User: A tryptophan sits in a loop between the helices of my target, a DUF5082 domain-containing protein from Jeotgalibacillus. I have a 71-residue, two-helix minibinder against it.

The target sequence is: MSLSGELSSLTAGLSSQSANVAQDIERLKTAKQRILTEQEMGLQESRSILEPELGASWRGTRGEAFEEDRSTANEKLKTIFLYEFEGYINLIDSKITALEIRKGFLSGLSSIADEAGDLISRGEDALDAAQDKLSDLRKGISSWL

The starting binder is: EDDDDLDAFLARLFEEMAEDALDALREFDAHFEKEAEEGGPDDEEAEEPYLRFYRAFVKRFIRRIEALRNR

Structure prediction before any mutation:
């Protein structure tokens, strides 16, 4: 395979991987935003469980038991929306962080590919340097496989 | 290849999130149904508007969590 043919193949692979990583980051950000929206709405709606004022017929022991029940329900809903949802948001953030690191690495490999392309275009006087850049590129790509 | 891994991650995450929330909300809904039954078989005033409110509220939350699972 010629140097130009190999670079073209490696560049196509890098471009495909970079597009996939960017798409995955955007999908994760969209999923995170959906969870944040449901968390905010859930917390706002759960506060409405305390809003209806009990009428006079509910005073005394029955009214006190009901007030305790709706206070317990409110605390349980807060646990879901404050603690459990936050755990899932953190899992998504961890995945985004890992993908951002991969995106940065792929950008570095793409820069090496651009340099190799420039060296190849200069002709025979730059072929040794082009081969060195291709070696760097192969090593960088293989470290991800 | 990598898209399959992300799809599985998101599907598992939404399923676990939905199951945790739905289990708690269904237990909560059953609790209010039990409290209404223990009030006894009463006339029309026994079905207080705010007991109906809390049951409707919980059922609305269950529907919202199920919708999150499906998106």
């Amino acid at each position: 395979m010629s140097l130009s043919g190999e670079l073209s193949s490696l560049t196509a692979g890098l471009s495909s991987q970079s597009a996939n990583v960017a798409q995955d980051i955007e999908r994760l950000k969209t999923a995170k935003q959906r969870i944040l929206t449901e968390q905010e709405m859930g917390l706002q709606e759960s506060r409405s469980i305390l809003e209806p004022e009990l009428g006079a017929s509910w005073r005394g022991t029955r009214g006190e038991a009901f007030e305790e029940d709706r206070s317990t329900a409110n605390e349980k809903l807060k646990t879901i929306f404050l603690y459990e949802f936050e755990g899932y948001i953190n899992l998504i953030d961890s995945k985004i962080t890992a993908l951002e690191i991969r995106k940065g690495f792929l950008s570095g490999l793409s820069s090496i590919a651009d340099e190799a392309g420039d060296l190849i275009s200069r002709g025979e006087d730059a072929l040794d340097a082009a081969q060195d850049k291709l070696s760097d590129l192969r090593k960088g790509i293989s470290s991800w496989l | 290849e990598d898209d399959d891994d992300l799809d599985a991650f998101l599907a598992r995450l939404f399923e676990e999130m939905a199951e945790d929330a739905l289990d708690a909300l269904r237990e909560f809904d059953a609790h209010f149904e039990k409290e209404a039954e223990e009030g006894g078989p009463d006339d029309e005033e026994a079905e207080e508007p705010y007991l109906r409110f809390y049951r409707a509220f919980v059922k609305r939350f269950i529907r919202r969590i199920e919708a999150l699972r499906n998106r």

Reply: That tryptophan is target W58. Each effect here rests on a computer model's assessment of the interface, so structures and outcomes alike are calculated, not measured. Every swap is in the binder, and each mutant is compared with the template, the best design so far.

User: Take F to H at position 9, E to R at 16, A to L at 24 and A to M at 46. The old residues touch target L28, L91 and I92; Y88; K76; and, faintly, R62, respectively. Is binding more or less avid?

Reply: Less avid, the model suggests. It cannot place this mutant reliably, so contacts offer no explanation.

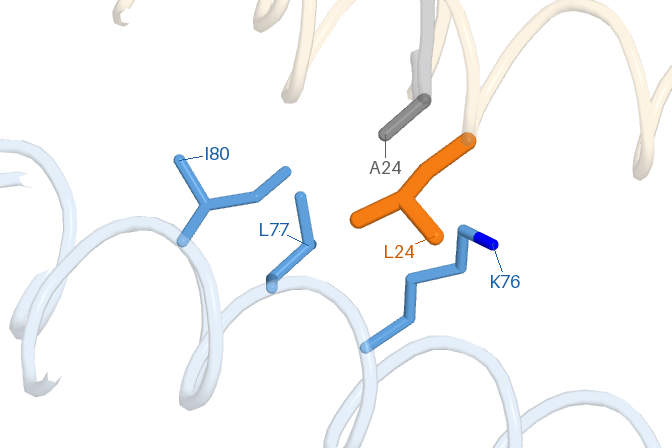
A to L at position 24, overlaid on the earlier pose near target K76, L77 and I80, with the old side chain gray, the new orange and the target blue. In every panel, a dashed line is a polar contact in that particular model; the discussion ignores those that don't recur across predictions.

User: Do L to I at position 10 and D to R at 20 compromise binding? L10 grazes target R27, L28 and A31; D20 hydrogen-bonds to target Y88 near E84.

Reply: No, they are a predicted improvement, and both enter the template. I10 packs against target L28 and A31, while R20 lies on I80 and forms a salt bridge with E84. Turning charge repulsion into attraction plausibly helps, as may the closer packing.

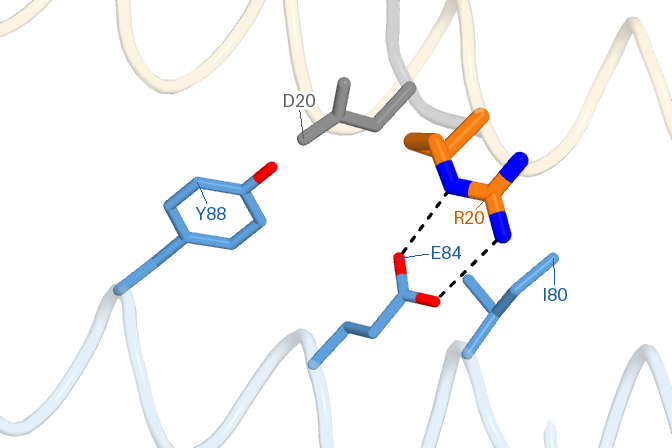
D to R at position 20, with target I80, E84 and Y88.

User: Are G to T at position 39 and Y to N at 50 bad news? G39 makes a backbone hydrogen bond with target R62; Y50 rests on target P52, L54 and W58 and bonds to E53's backbone.

Reply: Neither good nor bad, as modelled, so the template stays. T39 bonds to target R62, and N50 keeps the E53 bond but loses the packing. Either the ring is dispensable or the swaps offset each other.

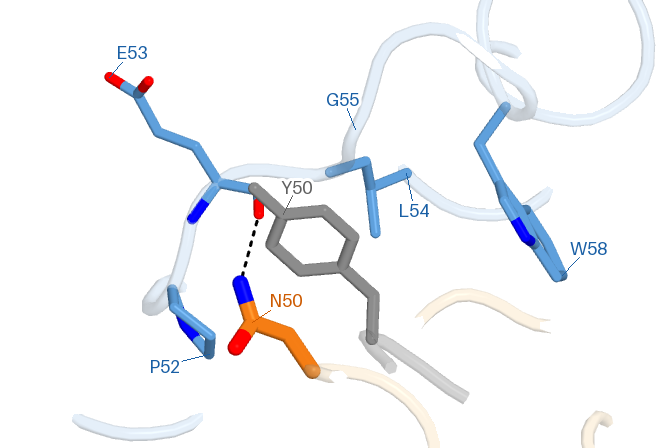
Y to N at position 50, with target P52, E53, L54 and W58.

User: Do E to Q at position 27 and E to D at 47 make a weaker or stronger partner? E27 pairs with target K76; E47 pairs with target R62 and touches W58.

Reply: Apparently neither, in the prediction, and neither is kept. Q27 hydrogen-bonds to target K76, while D47 bonds to S57 and still touches W58. Hydrogen bonds may substitute adequately for these salt bridges.

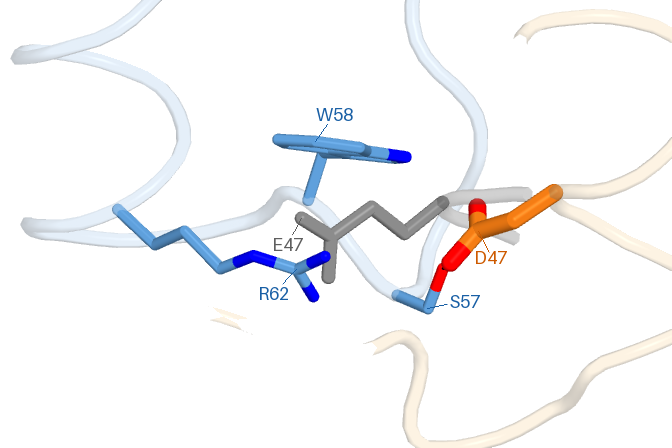
E to D at position 47, with target S57, W58 and R62.

User: After R to D at position 20 and P to S at 41, is binding more or less avid? R20 contacts target I80 and E84; P41 just brushes target R62.

Reply: Less avid, by prediction. D20 regains its bond to target Y88 but again faces the negative E84. S41 still only brushes target R62, so the charge reversal is the likelier cause.

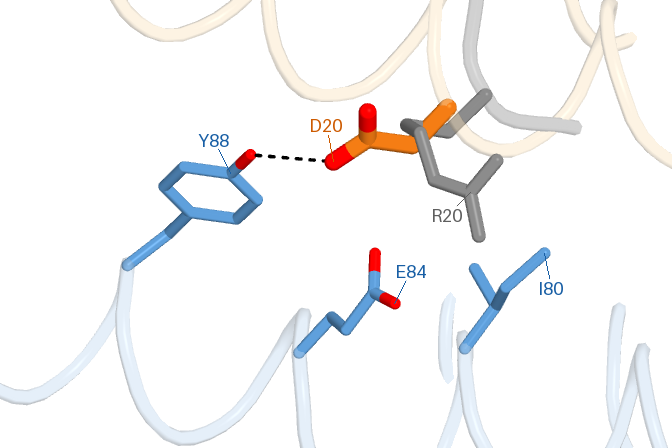
R to D at position 20, with target I80, E84 and Y88.

User: Do D to F at position 7 and I to V at 65 compromise binding? D7 forms a salt bridge with target R27; I65 grazes target F81.

Reply: Yes, they are expected to. Neither new residue holds a lasting contact. Losing the acid opposite target R27 probably matters, though the smaller valine could contribute.

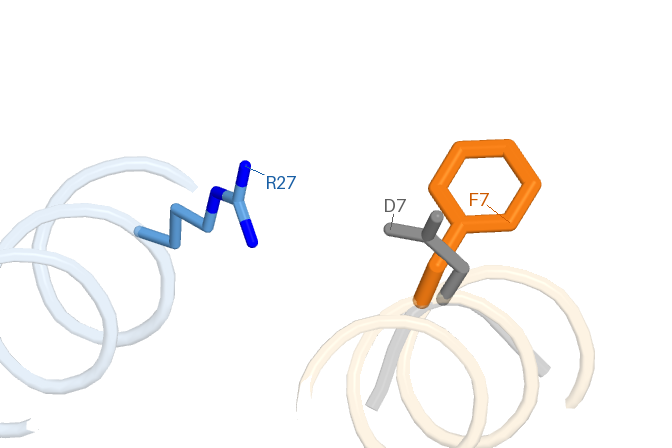
D to F at position 7, with target R27.

User: Are D to P at position 3, F to W at 9, F to L at 14 and G to T at 39 bad news? D3 pairs with target R27 near the acidic D24. F9 touches target L28, L91 and K95, F14 touches target A31, R34 and I35, and G39 bonds to target R62.

Reply: No, the prediction is good news, and all four join the template. W9 additionally reaches target I92, L14 keeps I35, T39 bonds to R62, and P3 scarcely touches anything. Fuller hydrophobic coverage and less repulsion may help, but no swap is tested alone.

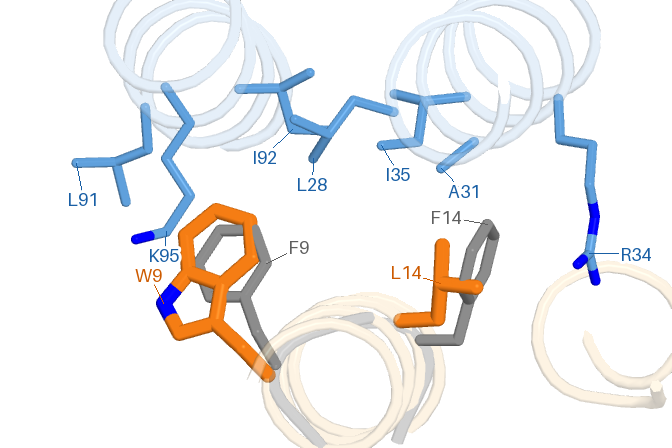
F to W at position 9 and F to L at 14, with target L28, I35, L91, I92 and K95.

User: Do M to A at position 17 and E to A at 35 make a weaker or stronger partner? M17 touches target I35, F85 and Y88. E35 touches target W58 and R62, close to D69.

Reply: Stronger, the model indicates, and both carry forward. A17 still meets target F85 and Y88. A35 keeps target W58 and the backbone bond to R62, and adds F66. Removing an acid beside target D69 may help, and small side chains may let the helix settle closer.

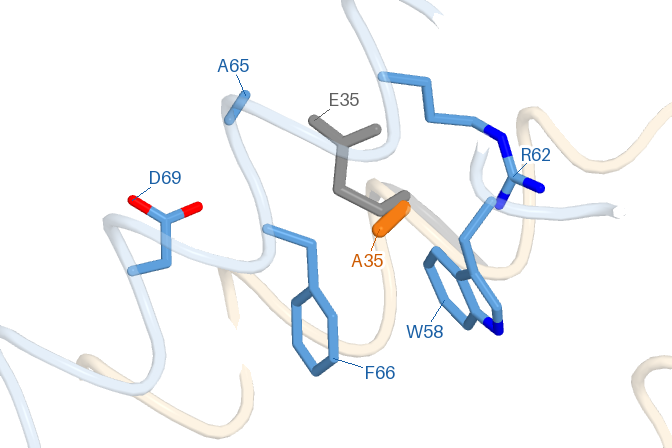
E to A at position 35, with target W58, R62, F66 and D69.

User: After Y to L at position 54 and N to S at 70, is binding more or less avid? Y54 packs against target I49, P52 and F66, and hydrogen-bonds to R70 and I49's backbone. N70 grazes target R34.

Reply: Less avid, as computed. L54 retains only target F66, while S70 remains marginal. Leucine has neither tyrosine's reach nor its hydroxyl, which probably explains the drop.

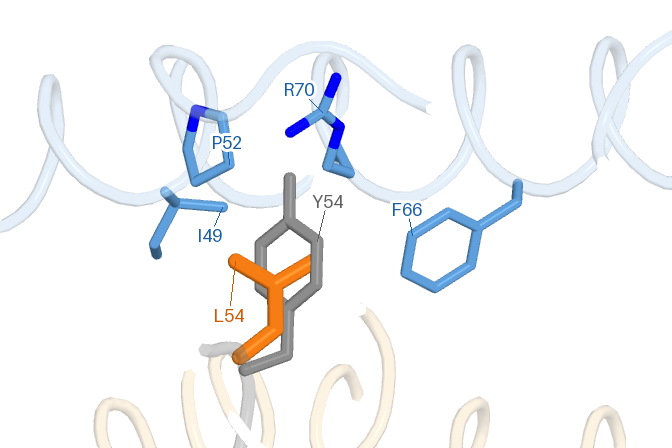
Y to L at position 54, with target I49, P52, F66 and R70.

User: Do P to L at position 3 and L to Q at 6 compromise binding? P3 skims target D24 and R27; L6 packs against those and L28.

Reply: Yes, according to the model. L3 reaches target N20, but Q6 loses R27. A polar amide probably suits target L28 less well than leucine does.

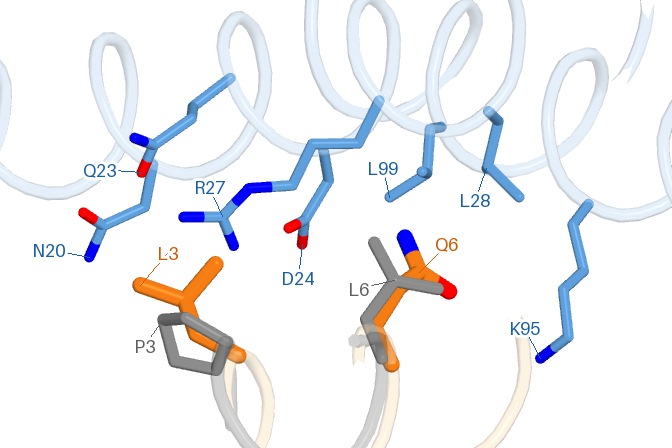
P to L at position 3 and L to Q at 6, with target N20, D24, R27 and L28.

User: Are I to F at position 10 and R to Y at 20 bad news? I10 touches target R27, L28 and A31; R20 contacts target I80 and E84.

Reply: Yes, very bad news in the prediction. F10 shifts to target A31 and I35, and Y20 keeps I80 without the salt bridge. Binder W9 and L13 also lose packing, suggesting that extra bulk disturbs its neighbours on top of the lost charge pair.

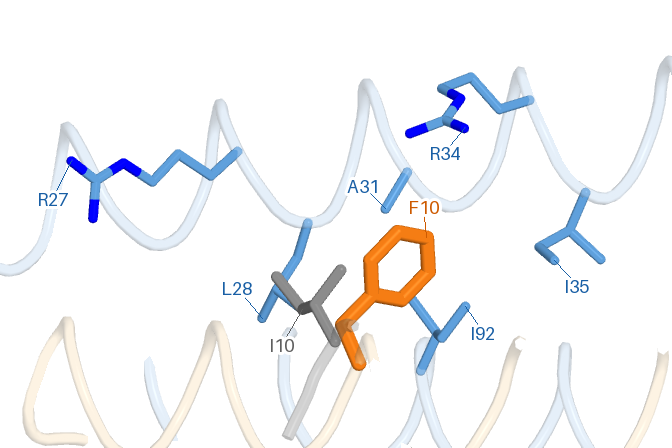
I to F at position 10, with target R27, L28, A31 and I35.

User: Do F to K at position 32 and A to F at 67 make a weaker or stronger partner? F32 rests on target F66; A67 makes a backbone bond with target R34.

Reply: Much weaker, as modelled. Neither replacement keeps a stable contact, and binder F28 also leaves target F66. Lysine likely suits that aromatic patch poorly, and a ring at 67 may disturb the helix end.

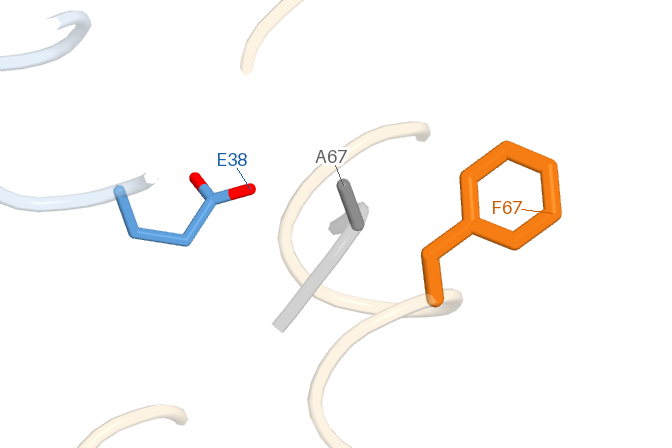
A to F at position 67, with target E38.

User: Take P to N at position 3, L to A at 13, L to K at 25 and L to F at 68. P3 skims target D24 and R27. The leucines touch target Y88 and I92; L77; and R34, I35, E38 and F85, respectively. More or less avid?

Reply: Far less avid, the model predicts. N3 bonds to target R27, but A13 loses contact, K25 hardly reaches L77, and F68 loses F85. The combined loss of hydrophobic packing is the likely cause.

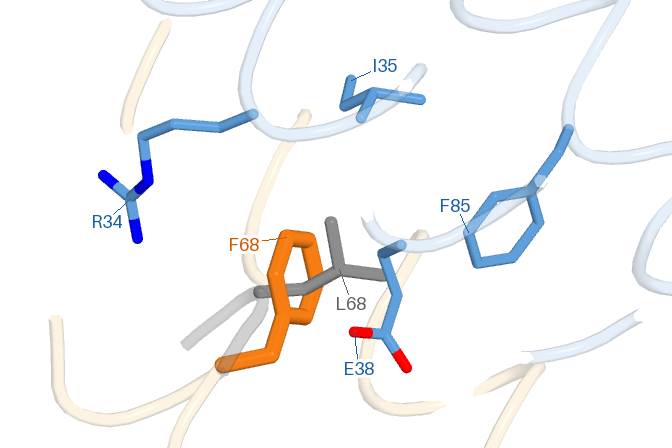
L to F at position 68, with target R34, I35, E38 and F85.

User: Do F to Y at position 28 and F to R at 57 compromise binding? F28 touches target I49, F66, R70 and A73; F57 touches target I49.

Reply: Yes, predicted binding falls. Y28 trades target F66 for N74 and L77. R57 leaves target I49, pairing with E45 and bonding to S48. The polar gains apparently fail to replace the aromatic packing.

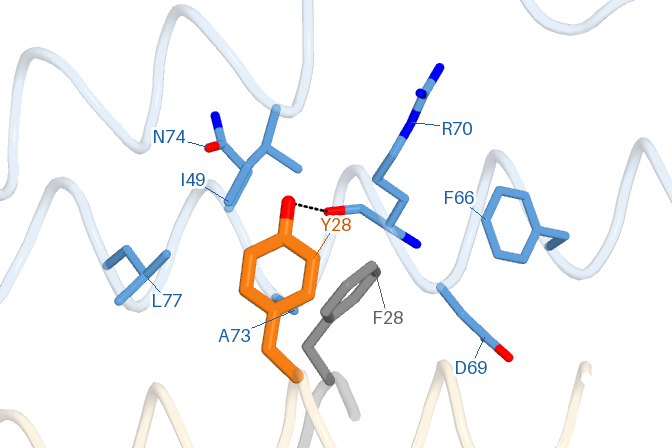
F to Y at position 28, with target I49, F66, R70, A73, N74 and L77.

User: Are F to Y at position 53 and F to Y at 61 bad news? F53 touches target S48 and P52; F61 touches target G42, E45, S46, L77 and F81.

Reply: Yes, in the model. Y53 bonds to the target backbone at S48 and Y61 at G42, but they lose packing on S48 and S46, respectively. The new bonds may not repay the cost of taking hydroxyls out of water.

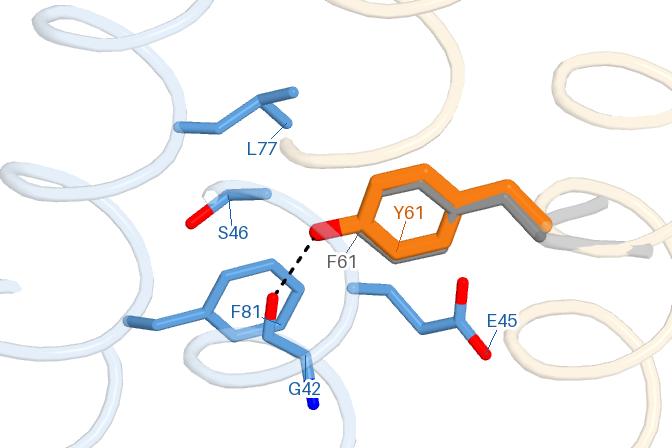
F to Y at position 61, with target G42, E45, S46, L77 and F81.

User: Do A to V at position 24 and Y to L at 54 make a weaker or stronger partner? A24 touches target K76 and L77; Y54 has its contacts with target I49, P52, F66 and R70.

Reply: Weaker, by prediction. V24 adds target A73, while L54 keeps I49 and F66 but no hydrogen bonds. A second decline involving this leucine strengthens the case for tyrosine.

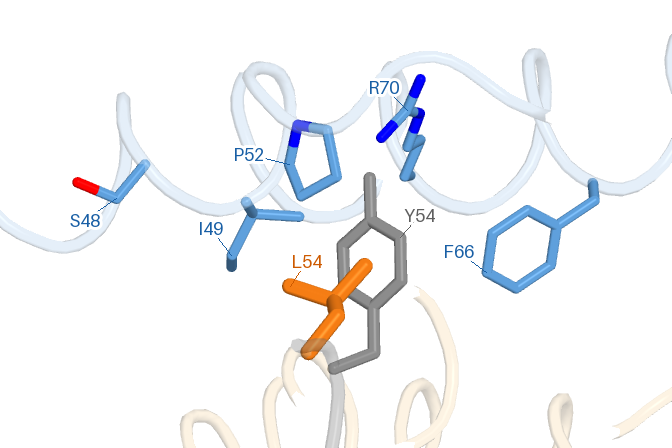
Y to L at position 54, with target I49, P52, F66 and R70.

User: Take A to E at position 21, F to L at 28, F to Y at 32 and F to Y at 53. The old residues touch target F81; I49, F66, R70 and A73; F66; and S48 and P52, respectively. More or less avid?

Reply: Less avid, as calculated. E21 gains packing but approaches the negative target E38. L28 of the binder keeps only target A73, Y32 stays on F66, and Y53 merely grazes S48. Repulsion and thinner packing could both contribute.

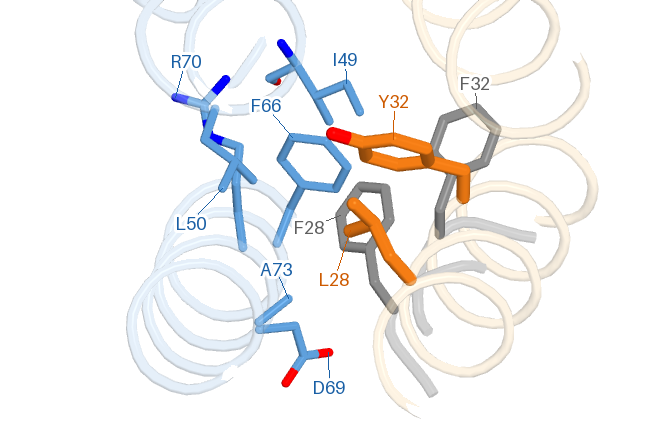
F to L at position 28 and F to Y at 32, with target I49, F66, R70 and A73.

User: Do L to F at position 6, A to F at 21, H to D at 31 and F to V at 57 compromise binding? The old residues touch target D24, R27 and L28; F81; D69; and I49, respectively.

Reply: Yes, the predicted loss is severe. F6 and F21 keep the same partners, D31 pairs with target K76, and V57 hardly reaches I49. Crowding and lost packing are possible, but the contacts do not clearly explain so large a fall.

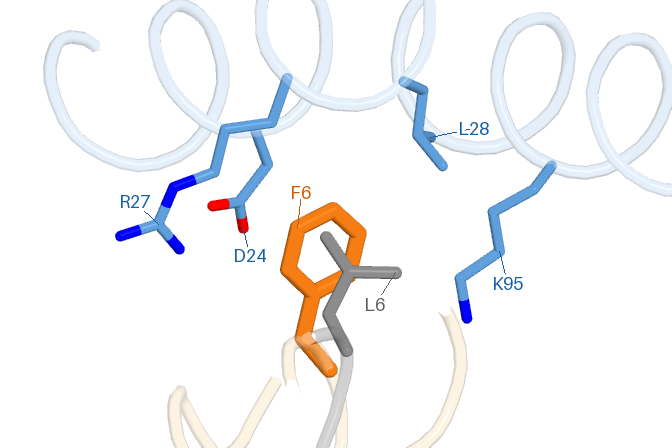
L to F at position 6, with target D24, R27, L28 and K95.

User: Are E to D at position 47, F to W at 53, R to K at 60 and F to M at 61 bad news? E47 contacts target S57, W58 and R62, and F53 target S48 and P52. R60 pairs with target E45, and F61 spans target G42, E45, S46, L77 and F81.

Reply: Neither good nor bad, as predicted, so the template stands. D47 and W53 keep their partners, while M61 retains target E45 and F81. K60 loses its salt bridge, but binder R64 picks up target E45, perhaps compensating.

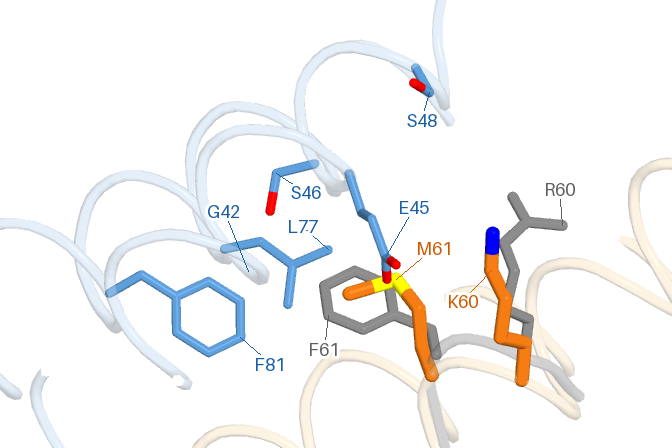
R to K at position 60 and F to M at 61, with target G42, E45, L77 and F81.

User: Which design is best overall, and what does this target want?

Reply: The standing template, carrying P3, W9, I10, L14, A17, R20, A35 and T39. Its interface is confidently modelled, and its predicted binding is far better than the starting design's.

Its sequence is: EDPDDLDAWIARLLEEAAERALDALREFDAHFEKAAEETGPDDEEAEEPYLRFYRAFVKRFIRRIEALRNR

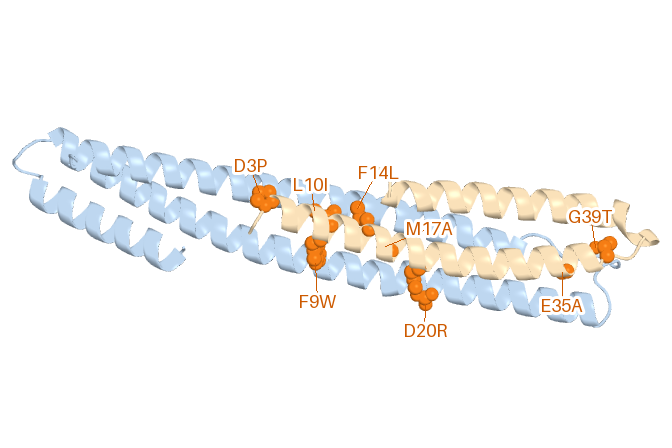
The final complex, target pale blue and binder pale orange, with side chains that differ from the start as orange spheres.

Since swaps come in groups, individual preferences are inferences. The predictions favor a hydrophobic stripe of binder L6, W9, I10, L13 and L14 against target L28, A31, I35, Y88, L91 and I92, with binder L25 on target L77 and binder L68 near target F85. Around target I49 and F66 they favor phenylalanines at binder positions 28, 32 and 57, and at 54 a tyrosine that both packs and hydrogen-bonds.

They also favor binder R20 opposite target E84, binder D7 opposite target R27, and alanines at 17, 21, 24 and 35. Positions 27, 47, 50 and 60 look more tolerant. They disfavor acids facing target acids, bulky rings at 10 or 67, tyrosine at 53 or 61, and trading hydrophobic packing for polar contacts, even when a new salt bridge appears.